The binder covers a patch of TusB, a sulfur transfer complex subunit from Pasteurellaceae, where helices, strands and a loop meet. Two tryptophans, a leucine and a valine offer nonpolar surface there, among polar and acidic side chains. The 82-residue minibinder starts with its first two helices against this patch.

Target sequence: MLYTFAHASYDLVSFEQYIQAASPDDALLFWQDGVWALIKYADKLKDCCGKIYVLQQDLAARNLCLDHLSPYLAISELALSEWVTLTERYFPQFAR

Starting binder: GLSGAELAAIEALATRFARVFARFNVGNVDEQGRVDPDQERYWRDNAIALAREAGIPDPEEAARRFEERGLEHLAELLRARQ

The two are predicted to dock like this:
């Protein structure tokens, strides 16, 4: 499954439920304004079993950098072509 | 000019992108079949970025080339107003 997060903020209880729903075979994609949610809820994402992805150009468009998170949270930053490949690997998608 | 290899790479990437666009927008249309304007702009920007990766920095030239290849939906995205 591919779970996509396009909103900057989520209800915390809902967000925790979304993380808990992800298995090791699932991917979470933070894109558009969702790159803010990735940063805001980074501590909660440490408990996530799914693979965590972010679209690099959406970080760049907002002048955001994840260097402060990389030591303790595995996040894969995707170029545009890698994002296309992600959507082919993880199917179907579900927007949160 | 683009070489034959560059054109083939553009077509392959554009085809894969068109499938992604369709997949993500199947349920995101209004009653008139139109995609939300903010989403359309976001996808247009991604289409421009893909065209630049394929060696066509001008969006209008990219739209024309995609149209010649039968990729009409992608060409429409590149021509959409913001």
């Amino acid at each position: 499954m591919l779970y996509t997060f396009a909103h900057a903020s989520y209800d915390l209880v809902s967000f925790e439920q979304y993380i808990q729903a992800a298995s090791p075979d699932d991917a979470l994609l933070f894109w558009q304004d969702g790159v803010w949610a990735l940063i805001k809820y980074a501590d909660k994402l440490k408990d996530c079993c799914g693979k965590i992805y972010v679209l690099q150009q959406d970080l760049a468009a907002r002048n955001l950098c994840l260097d402060h998170l990389s030591p303790y949270l595995a996040i894969s930053e995707l170029a545009l072509s890698e994002w296309v490949t992600l959507t082919e690997r993880y199917f179907p998608q579900f927007a949160r | 000019g683009l070489s034959g290899a560059e054109l083939a790479a553009i077509e392959a990437l554009a085809t894969r992108f068109a499938r992604v666009f369709a997949r993500f927008n199947v349920g995101n249309v209004d009653e008139q079949g139109r995609v939300d304007p903010d989403q359309e702009r976001y996808w247009r920007d991604n289409a421009i970025a893909l065209a630049r990766e394929a060696g066509i920095p001008d969006p209008e030239e990219a739209a024309r080339r995609f149209e010649e290849r039968g990729l009409e939906h992608l060409a429409e995205l590149l021509r959409a107003r913001q």

All structures and binding outcomes here are computed, not measured. Each trial edits the baseline, the best design so far. Edited residues belong to the binder, and target residues are marked as such.

## Trial 1

R16 touches target V84, hydrogen-bonds to target T85 and forms a salt bridge with target E88. V20 rests against target W83, V84 and T87, and L50 against target L80. Would ordering R16→A, V20→M and L50→R be cause for regret?

Result: Probably; predicted binding gets worse. No reliable pose emerges. Losing the salt bridge or putting charge beside a leucine could contribute.

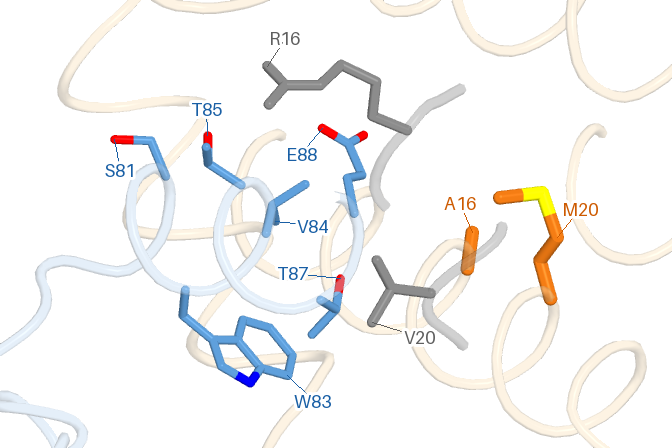
R16→A and V20→M are overlaid on the earlier pose near target W83, V84 and E88, with old side chains gray, new ones orange and target residues blue. Dashes in these pictures mark polar contacts in a single prediction; the discussion ignores those that don't recur across predictions.

## Trial 2

R16 pairs with target E88, F24 contacts target T4, W31, T87 and Q93, Y42 contacts target W31, Q32 and D58, and A49 grazes target Q57 and L80. Do R16→L, F24→M, Y42→N and A49→I reduce the binder's hold?

Result: Yes, the predicted hold is reduced. The variant cannot be placed confidently, so blaming the two lost rings is only a guess.

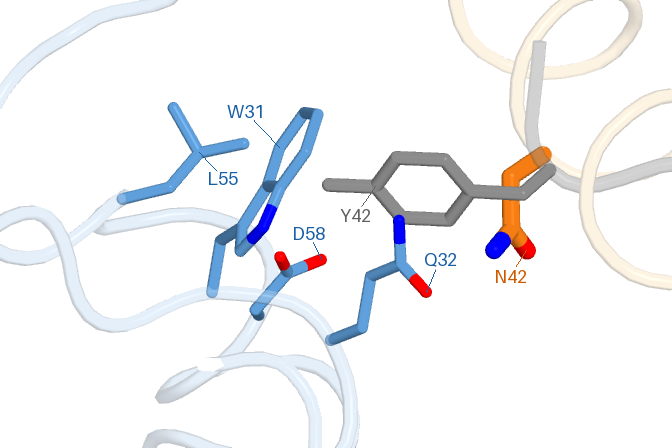
Y42→N is overlaid on the earlier pose near target W31, Q32 and D58.

## Trial 3

R23 hydrogen-bonds with target T87 and Q93, Y42 with target D58, and N46 with target Q57, while E53 skims target S81. For R23→F, Y42→T, N46→Y and E53→F, what is the direction of any change in binding?

Result: Downward: modelled binding deteriorates. The pose is uncertain, though disrupting several polar contacts together is a plausible cause.

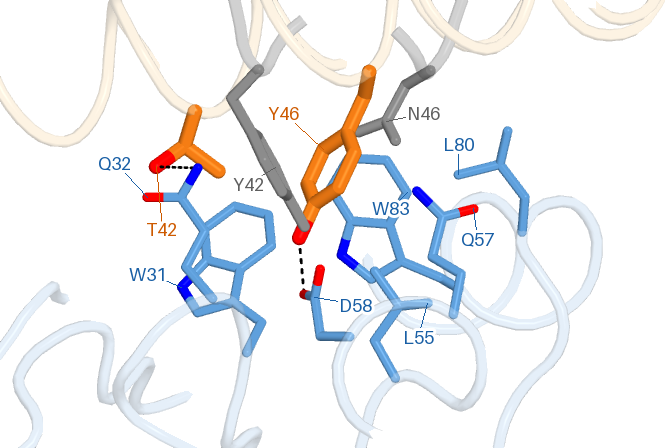
N46→Y and Y42→T appear with target W31, Q57 and D58.

## Trial 4

F24, on helix 1, lies against target T4, W31, T87 and Q93. E31 in a loop and E67 on helix 3 make no steady contact. Which direction does binding move with F24→E, E31→P and E67→H?

Result: Sharply upward in the prediction, and all three edits enter the baseline. E24 still touches target W31 and now hydrogen-bonds to target T4, suggesting that this partly polar site suits a carboxylate better than a phenyl ring. Elsewhere, binder E53 gains hydrogen bonds to the target backbone at L80 and S81. No edit is isolated, so the credit is shared.

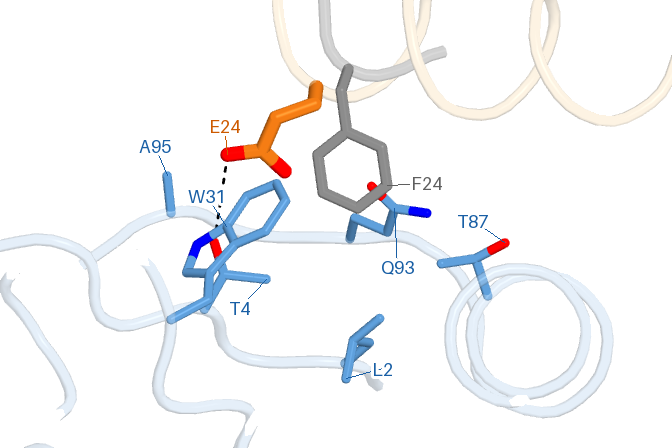
F24→E appears with target T4, W31 and Q93.

## Trial 5

R16 engages target V84, T85 and E88, F17 brushes target W83, and L50 leans on target L80 and S81. Are R16→T, F17→R and L50→M bad news for binding?

Result: Yes, very bad news for predicted binding. No dependable pose is found. Threonine cannot keep the salt bridge, and arginine may fit poorly in place of a nonpolar ring.

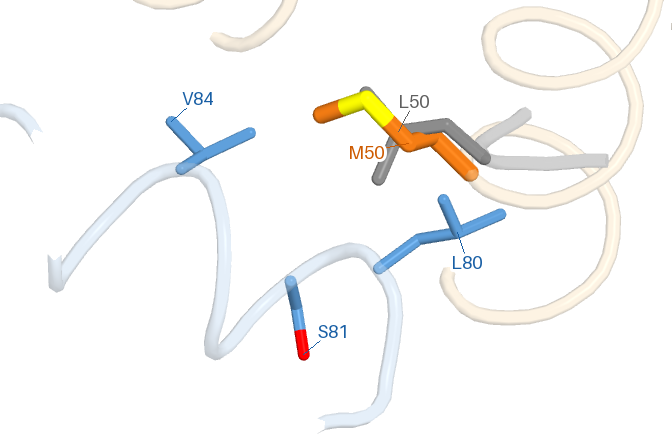
L50→M is overlaid on the earlier pose near target L80, S81 and V84.

## Trial 6

Binder L2 has no steady contact, and F17 grazes target W83. E24 hydrogen-bonds to target T4, and E53 to target L80 and S81. Any binding penalty from L2→S, F17→V, E24→F and E53→A?

Result: Yes, a large predicted penalty. F24 sits against target T4, W31 and Q93 without the hydrogen bond, while S2, V17 and A53 make no lasting contact. The polar contacts lost at positions 24 and 53 probably matter.

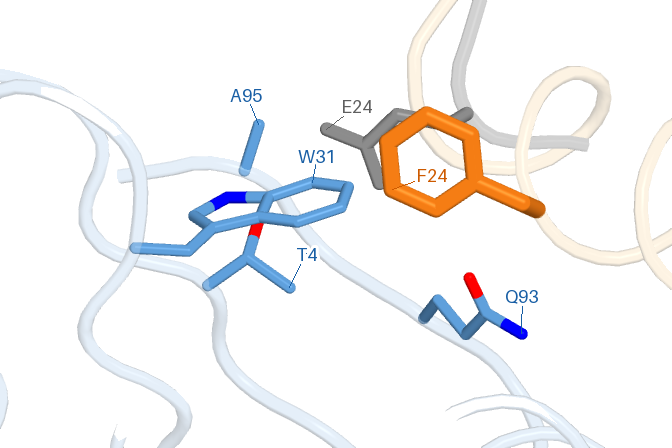
E24→F appears with target T4, W31 and Q93.

## Trial 7

R16 pairs with target E88, E24 meets target T4 and W31, and E53 bonds to target L80 and S81. Would a designer regret ordering R16→K, E24→N and E53→F?

Result: Probably; computed binding gets much worse, with no trustworthy pose. Lysine keeps the charge, but the shorter, neutral asparagine may not replace glutamate, and a phenyl ring cannot make E53's hydrogen bonds.

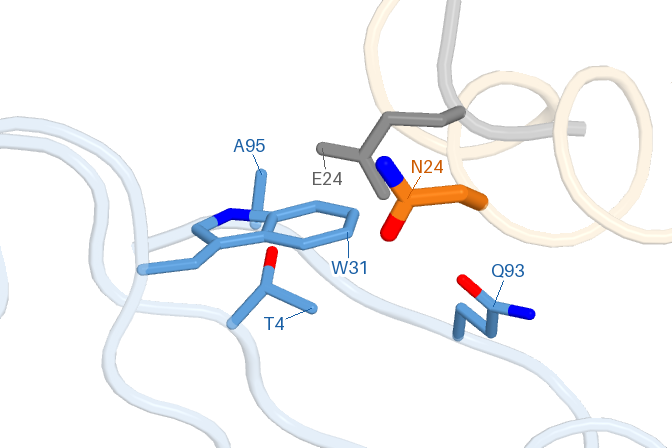
E24→N appears with target T4, W31 and Q93.

## Trial 8

V20 touches target W83 and T87, E24 hydrogen-bonds to target T4, and Y42 spans target W31, Q32 and D58. Do V20→I, E24→A and Y42→K loosen the binder's hold?

Result: Yes, the modelled hold is greatly reduced. The new contacts are unresolved, but alanine cannot supply E24's hydrogen bond and lysine lacks Y42's flat ring, either of which may contribute.

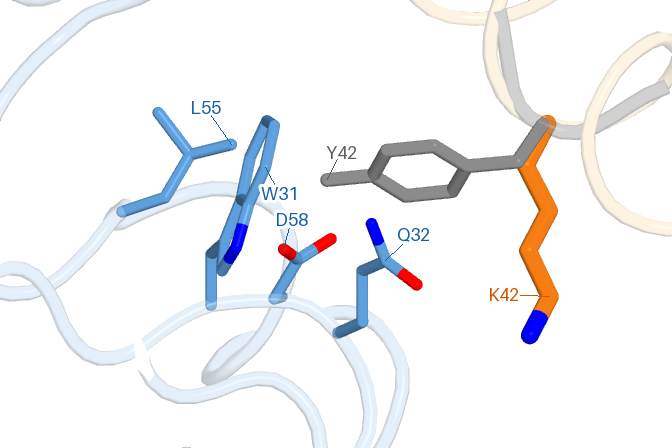
Y42→K is overlaid on the earlier pose near target W31, Q32 and D58.

## Trial 9

A54 on helix 2 and G70, L71 and H73 on helix 3 have no steady target contact. In which direction, if any, do A54→E, G70→S, L71→R and H73→L change binding?

Result: Upward: predicted binding improves, and all four edits join the baseline. E54 just reaches target S81, and the others remain off the interface. The contacts do not explain the gain.

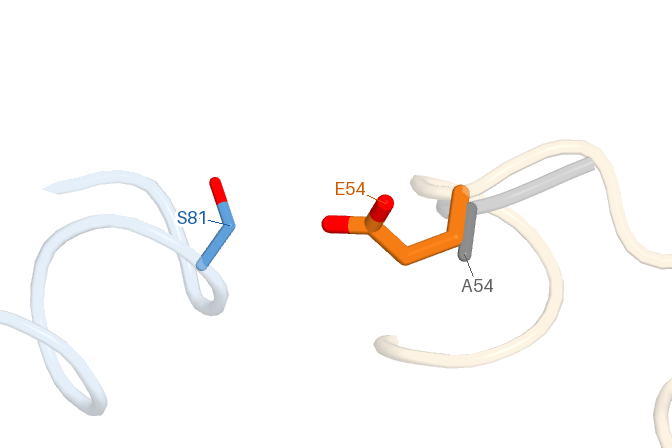
A54→E appears with target S81.

## Trial 10

Along helix 1, R16 pairs with target E88, V20 contacts target W83, V84 and T87, R23 skims target T87 and Q93, and E24 meets target T4 and W31. Which way does binding move with R16→M, V20→R, R23→L and E24→I?

Result: Steeply downward, as modelled. R20 gains a hydrogen bond to target T87, but M16 keeps only target V84, and L23 and I24 reach only target Q93. Binder E53 also loses its bonds to the target backbone. The lost polar contacts seem to outweigh the new one.

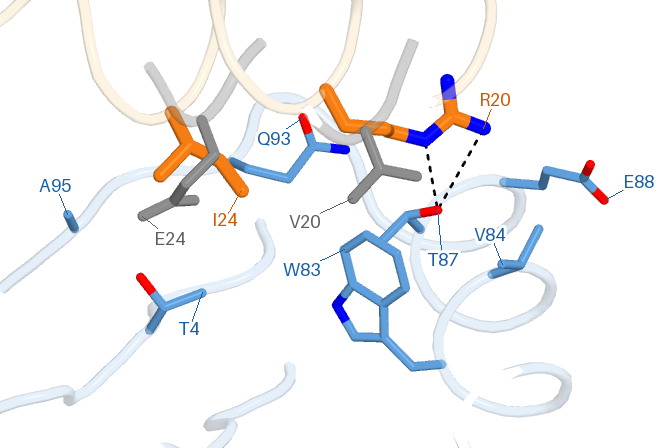
V20→R and E24→I appear with target T4, W83, T87 and Q93.

## Trial 11

R23 lightly touches target T87 and Q93, as A49 does target Q57 and L80. E24 hydrogen-bonds to target T4, and Y42 to target D58. Are R23→K, E24→T, Y42→F and A49→S bad news for binding?

Result: Yes, the prediction is bad news. K23 bonds to the target backbone at T87 and Y90, and T24 to target Q93. F42 stays against target W31 and Q32 but lacks tyrosine's hydroxyl. The new bonds apparently do not make up for those lost to target T4 and D58.

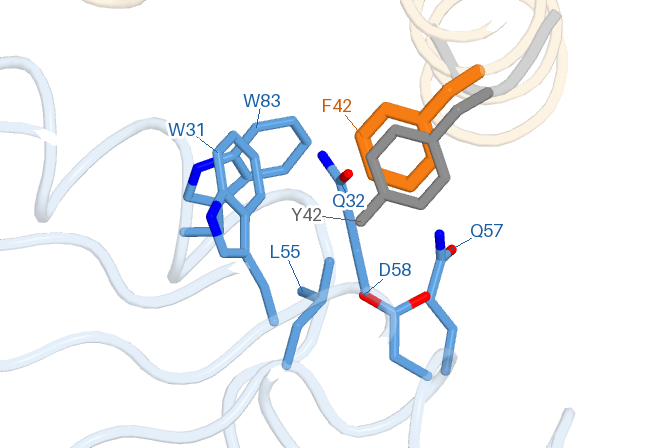
Y42→F appears with target W31, Q32 and D58.

## Trial 12

V20 rests on target W83, V84 and T87, E24 meets target T4 and W31, N46 touches target L80, and E54 grazes target S81. Any binding penalty from V20→A, E24→G, N46→G and E54→K?

Result: Yes, a heavy computed penalty. A20 loses target V84, and both glycines and K54 make only glancing contact. Smaller side chains probably leave gaps, and glycine may also destabilize the helices.

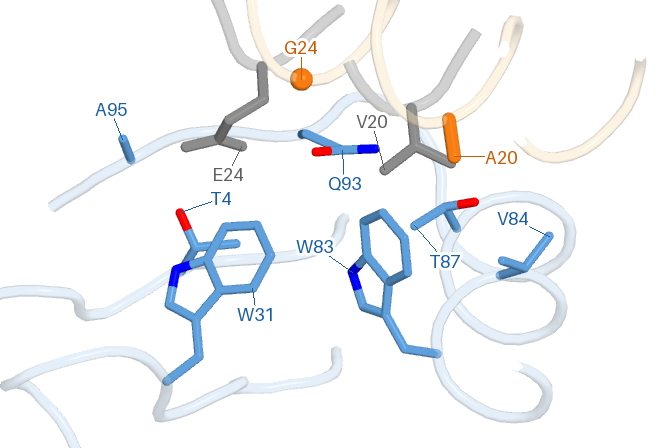
V20→A and E24→G appear with target T4, W31, W83 and V84.

## Trial 13

On helix 2, Q39 hydrogen-bonds to target Q32, Y42 covers target W31, Q32 and D58, and N46 touches target L80. Would ordering Q39→A, Y42→H and N46→Y bring regret?

Result: Not really; predicted binding is about unchanged, and the baseline stays. A39 loses contact and H42 only brushes target Q32. Y46, however, spreads across target W31, Q32, L55, D58, L80 and W83, hydrogen-bonding to the aspartate. The new tyrosine may take over the old one's job from a helical turn away.

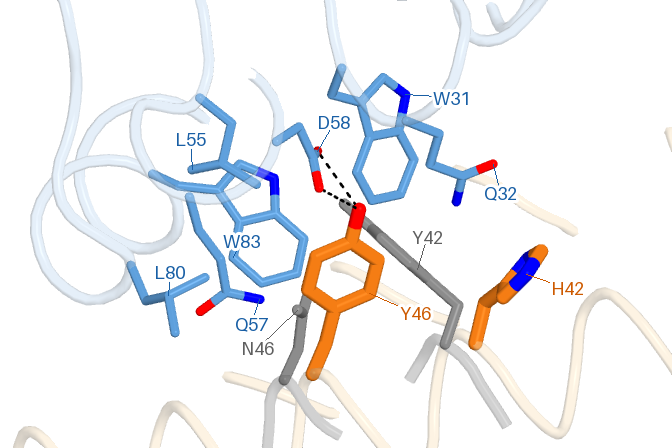
N46→Y and Y42→H appear with target W31, D58, L80 and W83.

## Trial 14

V20 lies against target W83, V84 and T87, and N46 against target L80. E24 hydrogen-bonds to target T4, and Q39 to target Q32. Do V20→H, E24→Q, Q39→S and N46→M weaken the binder's hold?

Result: Yes, the expected hold is far weaker. H20 bonds to target T87, and M46 reaches target W31, L80 and W83. Yet the hydrogen bonds at positions 24 and 39 disappear, and binder R16 loses target V84 and T85. Extra nonpolar contact seems not to compensate.

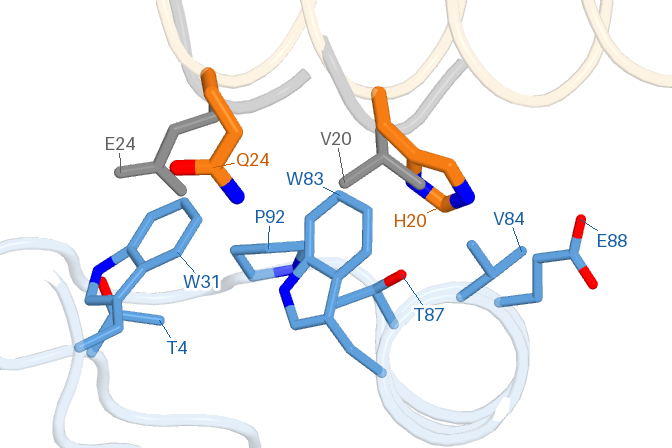
V20→H and E24→Q appear with target T4, W31, W83 and T87.

## Trial 15

Binder I10 on helix 1, Q32 in a loop and E40 on helix 2 have no steady target contact. What direction does any binding change take with I10→R, Q32→R and E40→D?

Result: Upward: modelled binding improves, and the baseline takes all three edits. None of the new side chains makes steady contact. Binder R23 regains its bond to the backbone of target T87 and its contact with target Q93, while binder R16 loses its bond to target T85. These mixed shifts leave the gain unexplained.

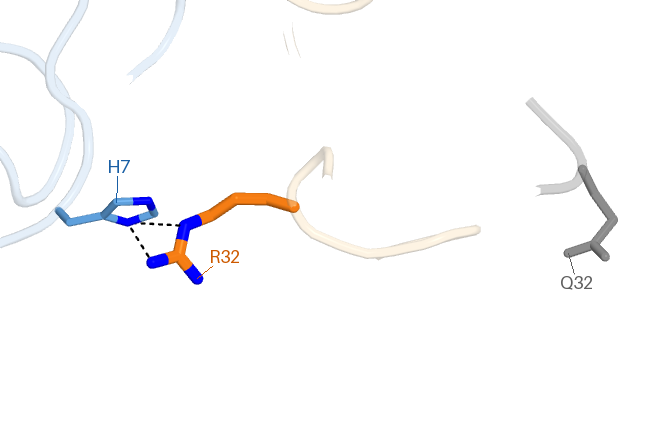
Binder Q32→R appears near target H7, with the old binder overlaid on the new pose.

## Trial 16

R16 touches target V84 and pairs with target E88. E24 hydrogen-bonds to target T4 and Q93, and R32 has no steady contact. Which direction does binding move with R16→A, E24→R and R32→Q?

Result: Far downward in the prediction. A16 scarcely reaches target V84 and E88, and R24 lies against target W31 and Q93 without hydrogen bonds. Losing the salt bridge together with E24's bonds is the likely reason.

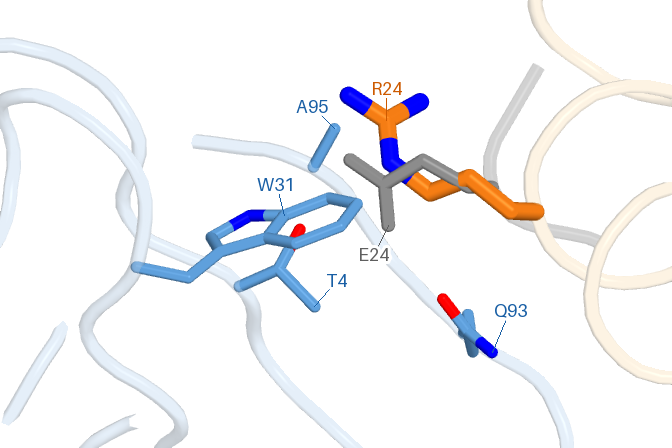
E24→R appears with target T4, W31 and Q93.

## The final design

The best design overall comes from trial 15 and is predicted to bind far better than the start. It carries I10→R, F24→E, E31→P, Q32→R, E40→D, A54→E, E67→H, G70→S, L71→R and H73→L.

Final binder: GLSGAELAAREALATRFARVFARENVGNVDPRGRVDPDQDRYWRDNAIALAREEGIPDPEEAARRFHERSRELLAELLRARQ

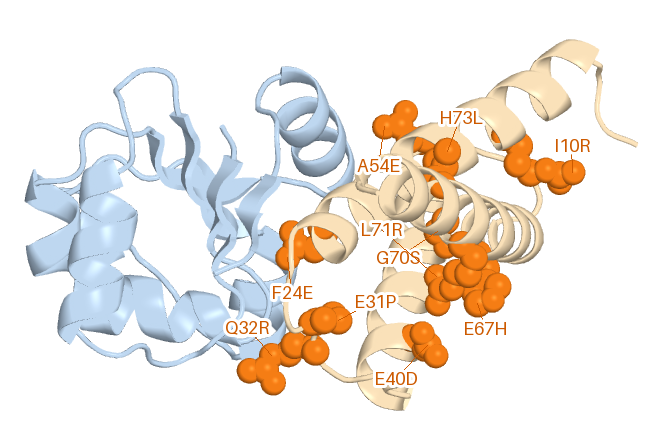
The whole final complex shows the target in pale blue, the binder in pale orange, and side chains that differ from the start as orange spheres.

## What this target wants

On binder helix 1, the predictions favor glutamate at 24, which hydrogen-bonds to target T4 and Q93 while lying against target W31. Every variant that replaces it fares worse, although always with other edits present. They also favor arginine at 16 opposite target E88, and nonpolar F17 and compact V20 against target W83 and V84. Binder R23 adds a bond to the target backbone.

On helix 2, the predictions favor a tyrosine that reaches target W31 and D58, at 42 or possibly at 46, though that move breaks even in only one of two combinations. Binder W43 covers target W31 and W83, and binder L50 covers target L80 and V84. Polar Q39, N46 and E53 on the binder hydrogen-bond to target Q32, Q57 and S81, respectively.

The predictions disfavor combinations that remove the salt bridge, strip the hydrogen bonds at 24 or 53, resize V20 or put glycine in the interface helices. Positions away from the interface are also worth varying, since edits there improve predicted binding in ways the contacts do not explain.